# Mutating a minibinder against a hydrogenase maturation protease

The target was a hydrogenase maturation protease from Thermoplasmata.

Target sequence: MNLVVFLGSNRGDDSAGHECYKKAISRINARLIFLGTDIFEIFRKYENEKKVIVVDAFYGAEDIIHLKNDEIFKLESRSEHAHYISPVEALKILNEIGFSPKELHLIGIPAKSFDKITYTDEIIEKAIKKVEEILVL

Starting minibinder: NLEGLSPEERRRALARLIGRLVRYFNRVVRRRLREAGPDNPFVRRRFGEARVSFRRFLGHALRRFRRSQ

Computed backbone of the complex, before any changes:
Amino acid sequence: MNLVVFLGSNRGDDSAGHECYKKAISRINARLIFLGTDIFEIFRKYENEKKVIVVDAFYGAEDIIHLKNDEIFKLESRSEHAHYISPVEALKILNEIGFSPKELHLIGIPAKSFDKITYTDEIIEKAIKKVEEILVL
Amino acid sequence: NLEGLSPEERRRALARLIGRLVRYFNRVVRRRLREAGPDNPFVRRRFGEARVSFRRFLGHALRRFRRSQ
């Protein structure tokens, strides 16, 4: 079985992952969990699934971002928003602790604001379709 | 106190601790930027510096953990 992890808060565009989760829960043949803002809980929830897909808001992107395995770990830790710990940095830290699924994917939903929602239903649907594509391969 | 925990249990405990620290750090930064205005350059610089220090602290903690296993 595969694992899909959705992250987010209720603040503006940071809610994109939760919206994605709500629309995906009845459609995707995998174990789906929503971890809110606590990505490090993935270490406890992980059950050695072959594919793990993490879905979160990605600030500064113009379109859906998809990073696989070493693409995540090779990304420079310099974010346009160098004030907080990003999902990429969190996944690097988790990897150092021992979280090393065979296939790890990060899907980033374009995000611009913590104060209002700017994402559309179309971009959320695009994210879900990307998850479905990864799970088929 | 990690005595009596398996290596895997120690990793889970470490992940939980780091998760709490990261969530707390990010929550404080987001709140303070909101209160000061997200474009306030003084506040942004201060939290940029704090993030670097915090990430370095986590890196040191991870290295110490590996040496103690």

All structures and binding effects described here were predicted by a model, and none was measured in an experiment.

## R44N

The first candidate, R44N in the binder's second helix, ranked worse than the starting design. The arginine had rested against target H83 and hydrogen-bonded to it through its own backbone. With asparagine, the model could not place the binder reliably. Asparagine has the same backbone, so the missing ingredient was probably the long side chain lying against the histidine ring.

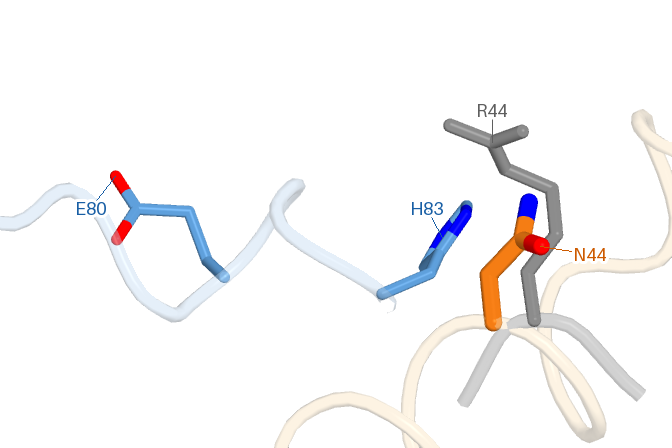
R44N near target E80 and H83, with the old side chain in gray, the new one in orange and target residues in blue. In every panel, a dashed line is a polar contact in that particular model; some don't hold up in repeat predictions, and the text doesn't count them.

## R16N

With R16N, in the first helix, the modelled interface deteriorated. Binder R16 had sat close to target R44, another positive charge, so a neutral residue might have been expected to relieve repulsion. Instead, the candidate had no dependable binding arrangement, a result the contacts did not explain.

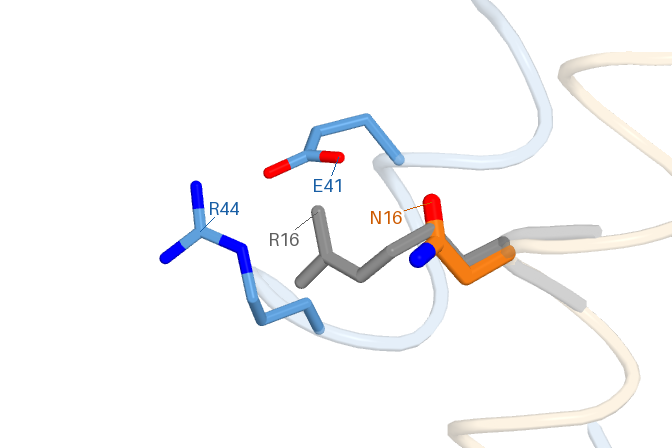
R16N beside target E41 and R44.

## R55V

R55V, in the second helix, ranked far worse. Binder R55 had lain against target I93 and formed a salt bridge with target E96. Arginine suits such mixed surfaces because it carries its charge at the end of a hydrocarbon stem. Valine has neither the reach nor the charge, which may be why the model no longer settled on a complex.

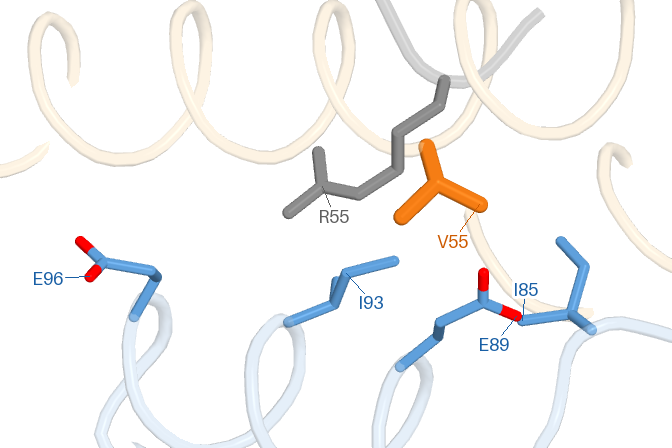
R55V with target I85, E89, I93 and E96.

## R23Y

The next candidate carried R23Y in the first helix and ranked worse. The arginine had contacted target T37 and D38, forming a salt bridge with the aspartate, whereas tyrosine only grazed T37. Elsewhere, binder F25 reached target I85 and binder R55 paired with target E89, while binder R11 lost target I97. The gains apparently did not make up for leaving D38 without its positive partner.

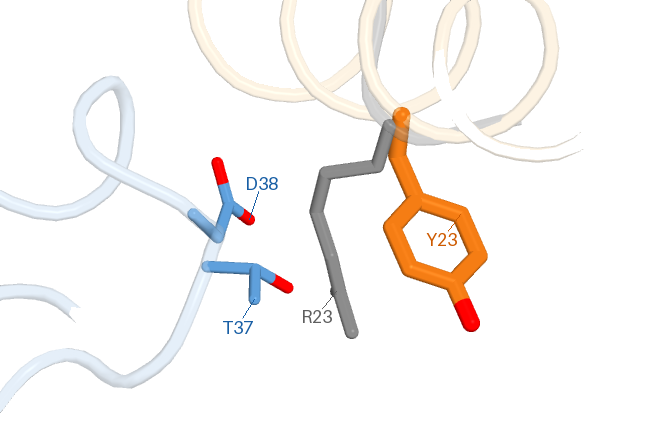
R23Y next to target T37 and D38.

## R66H

The modelled interface deteriorated with R66H, near the end of the second helix. Binder R66 had leaned on target E96, forming a salt bridge with its side chain and a hydrogen bond to its backbone. Histidine is shorter and mostly uncharged at neutral pH, so it probably could not do the same. The binder's placement became uncertain, and the starting design remained the best design so far.

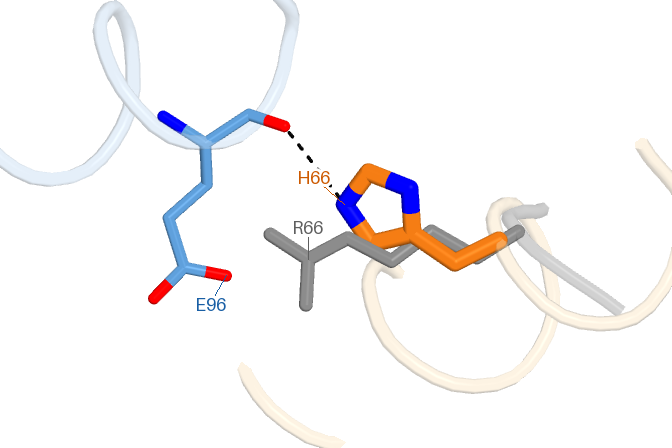
R66H beside target E96.

## G48A

G48A, in the second helix, ranked better and was carried forward. Glycine had only brushed target A82 and H83, but alanine sat firmly against A82. Nearby, binder R51 gained a hydrogen bond to the backbone of target Y84, and binder R55 gained a salt bridge with target E89. The added methyl group plausibly filled a small gap, and since alanine favors helices much more than glycine does, it may also have steadied this stretch.

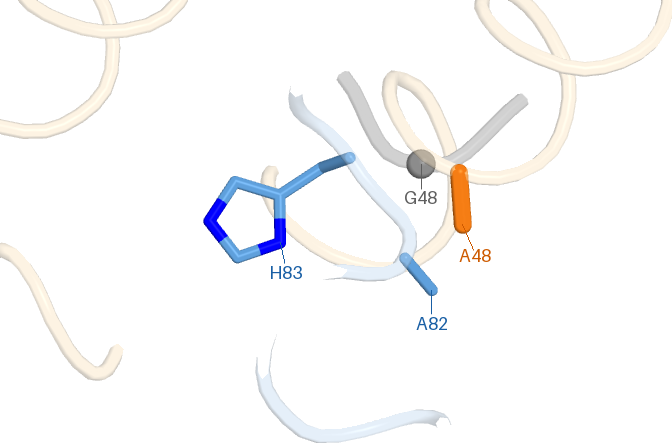
G48A with target A82 and H83.

## F47I

Added to the G48A design, F47I in the second helix ranked worse and was not kept. Isoleucine made fuller contact with target H83 than phenylalanine had. However, binder R11 lost its contact with target I97, binder R51 no longer lay against target Y84, and binder R55 came away from target I93. The closer local fit seemed to come at a cost to the wider interface.

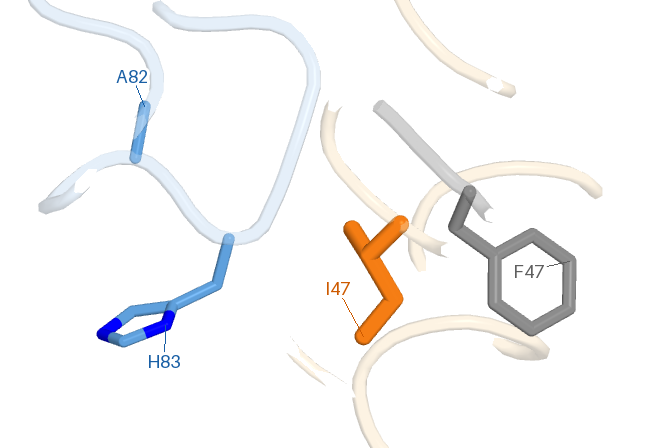
F47I near target A82 and H83.

## V29A

The modelled interface improved with V29A, in the first helix, which joined G48A in the best design so far. Valine had pressed against target H83 and Y84, while alanine kept only a light touch on H83, so the contacts alone did not account for the gain. Alanine may have eased crowding beside these rings, or simply suited the helix better than valine, which branches close to the backbone.

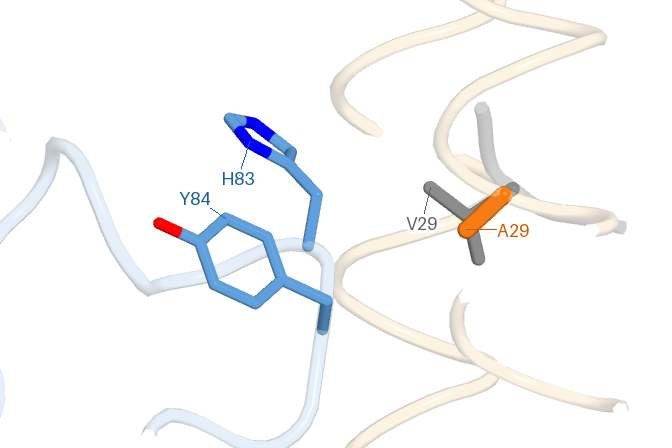
V29A beside target H83 and Y84.

## L14F

The candidate with L14F, in the first helix, ranked worse. Phenylalanine settled against target I97, which leucine had only skimmed, and the backbone of binder R44 gained a hydrogen bond to target H83. In exchange, binder I18 lost target I93, and binder R55 lost its salt bridge with target E96. The bulkier ring may have held the binder slightly off this target helix.

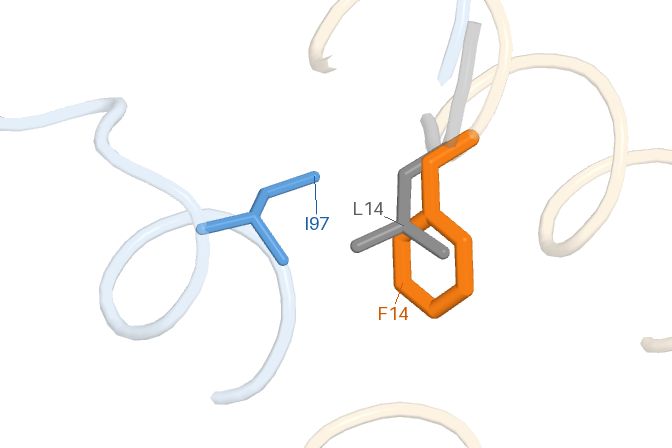
L14F next to target I97.

## R30D

With R30D, in the first helix, the modelled interface deteriorated sharply. Binder R30 had formed a salt bridge with target D14 while lying against target Y84 and F114. Aspartate found no lasting contact, and the binder adopted a different pose. A short, negative side chain would be expected both to repel D14 and to fall short of the aromatic rings.

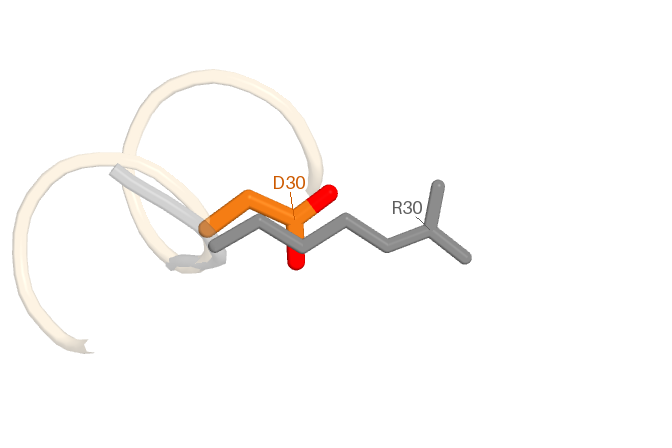
R30D, with the old binder laid onto the new pose and no target residue close enough to be drawn.

## F54V

F54V, in the second helix, ranked far worse than the best design so far. The phenylalanine ring had rested on target I85, which valine could hardly reach. Binder F25 picked up a contact with I85, but binder R11 lost target I97 and binder R55 no longer lay against target E89. The size of the drop suggested that I85 needed a large hydrophobic partner at binder position 54, and that F25 was no substitute.

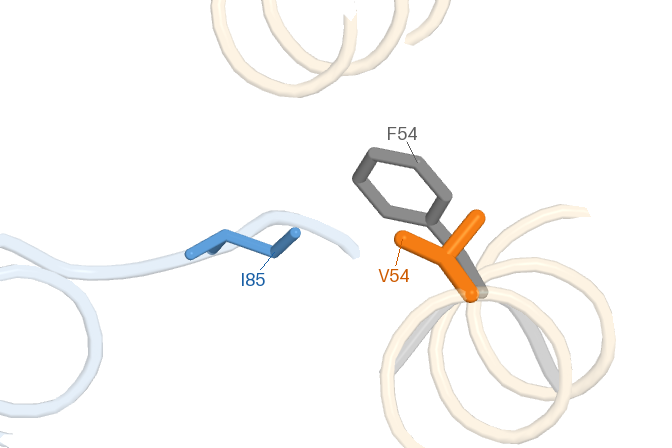
F54V beside target I85.

## A15D

The mutation A15D, in the first helix, caused a large deterioration in the modelled interface. Alanine had fitted against target F43. Aspartate held no steady contact with the target, and the binder docked differently. Burying a carboxylate against a phenyl ring strips away its water without offering a polar partner, which probably made the original arrangement too costly.

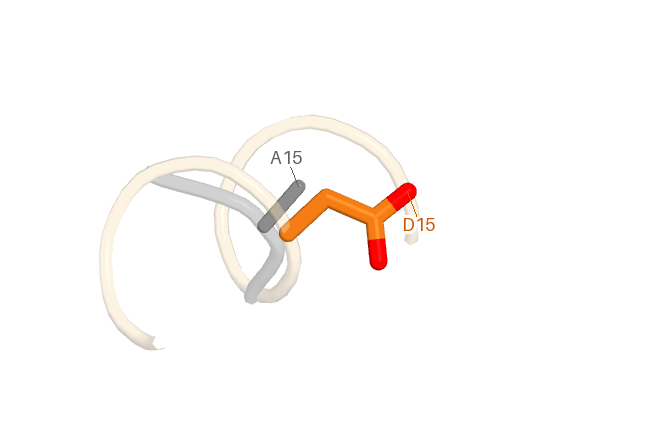
A15D, with the old binder laid onto the new pose and no target residue near enough to show.

## N26A

N26A, also in the first helix, ranked far worse. Binder N26 had nestled against target Y84 and I85 and hydrogen-bonded to the backbone of I85. With alanine, no convincing complex emerged. Hydrogen bonds demand a particular distance and direction, so the asparagine may have held the helix in register with this target loop, something a methyl group could not do.

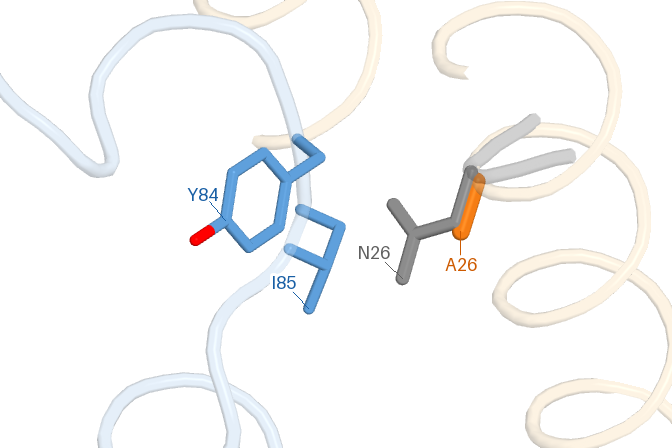
N26A with target Y84 and I85, the variant laid onto the earlier design's pose.

## R30F

The candidate carrying R30F ranked far worse. Phenylalanine might have seemed a match for target Y84 and F114, but it could not replace the arginine's salt bridge with target D14, and the model was unsure where the binder belonged. Together with R30D, this suggested that the position needed a positive charge on a long side chain, and that merely avoiding repulsion was not enough.

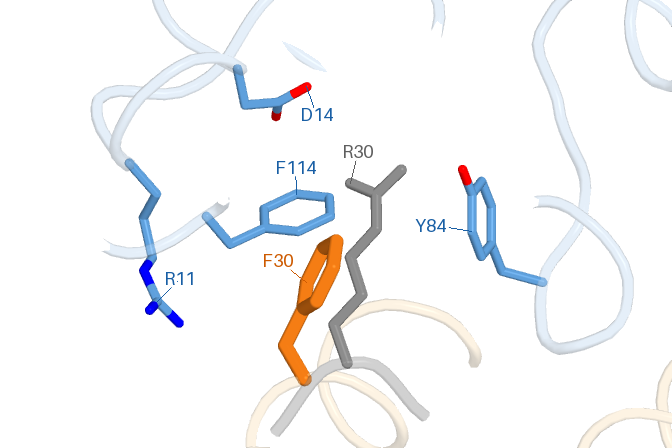
R30F with target R11, D14, Y84 and F114, the variant laid onto the earlier design's pose.

## L62V

L62V, in the second helix, ranked better and was kept alongside G48A and V29A. Valine contacted target E96 and I97, just as leucine had, and farther away the backbone of binder R44 gained a hydrogen bond to target H83. That bond had also appeared with L14F, so it did not guarantee improvement. Perhaps the shorter side chain let the helix seat more comfortably without giving up its partners.

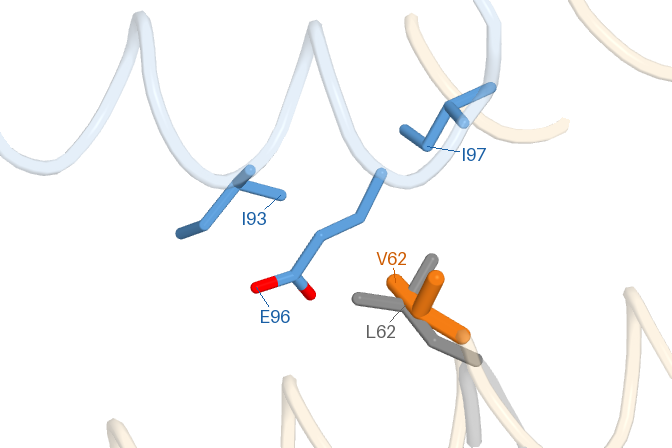
L62V near target I93, E96 and I97.

## F47I

When F47I was made in the design carrying G48A, V29A and L62V, the modelled interface improved, and the mutation was kept. Both phenylalanine and isoleucine lay against target H83 here. Binder R44 gained a further hydrogen bond to H83, while binder R51 lost contact with that histidine.

The wider losses seen with the earlier F47I candidate did not recur. V29A and L62V had both arrived in between, so either or both could have made the difference. V29A was a plausible contributor because it also faced H83, but no candidate isolated its role.

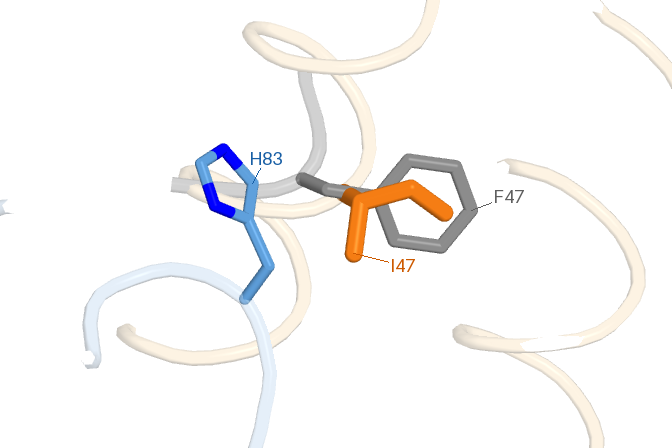
F47I beside target H83.

## The design with V29A, F47I, G48A and L62V

The best design overall: NLEGLSPEERRRALARLIGRLVRYFNRVARRRLREAGPDNPFVRRRIAEARVSFRRFLGHAVRRFRRSQ

It ranked far better than the starting design, and its interface was predicted with confidence. All four mutations were modest changes in size or shape among nonpolar residues.

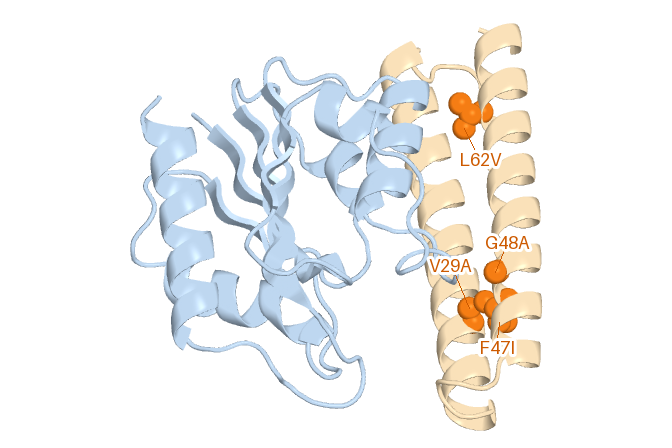
The whole final complex, with the target in pale blue, the binder in pale orange and the side chains that differ from the start as orange spheres.

## What this target wants from a binder

The predictions favored a hydrophobic core to the interface: a small, nonpolar A15 against target F43, aliphatic I18 and V22 across target F40, I93 and I85, and a large F54 on target I85. Beside that core, they favored an asparagine at binder position 26 to hydrogen-bond to the I85 backbone.

Around it, they favored long, positive side chains facing the target's acids: binder R23 for D38, R30 for D14, R51 for E89, and R55 for E89 and E96. Arginine also outranked the alternatives tried at binder positions 16 and 66, although neither was among the final contacts.

Along the target loop from A82 to Y84, the preferred binder combination was a long R44 with compact A29, I47 and A48, where the benefit of I47 depended on the other mutations. Near target I97, the smaller options ranked better, with valine over leucine at binder position 62 and leucine over phenylalanine at 14.

The predictions argued against adding bulk there, placing an acid against target F43, shrinking binder F54, removing the amide of binder N26, or trading away the salt-bridging arginines. They also showed that a closer contact at the mutated residue could still rank worse when contacts elsewhere were lost.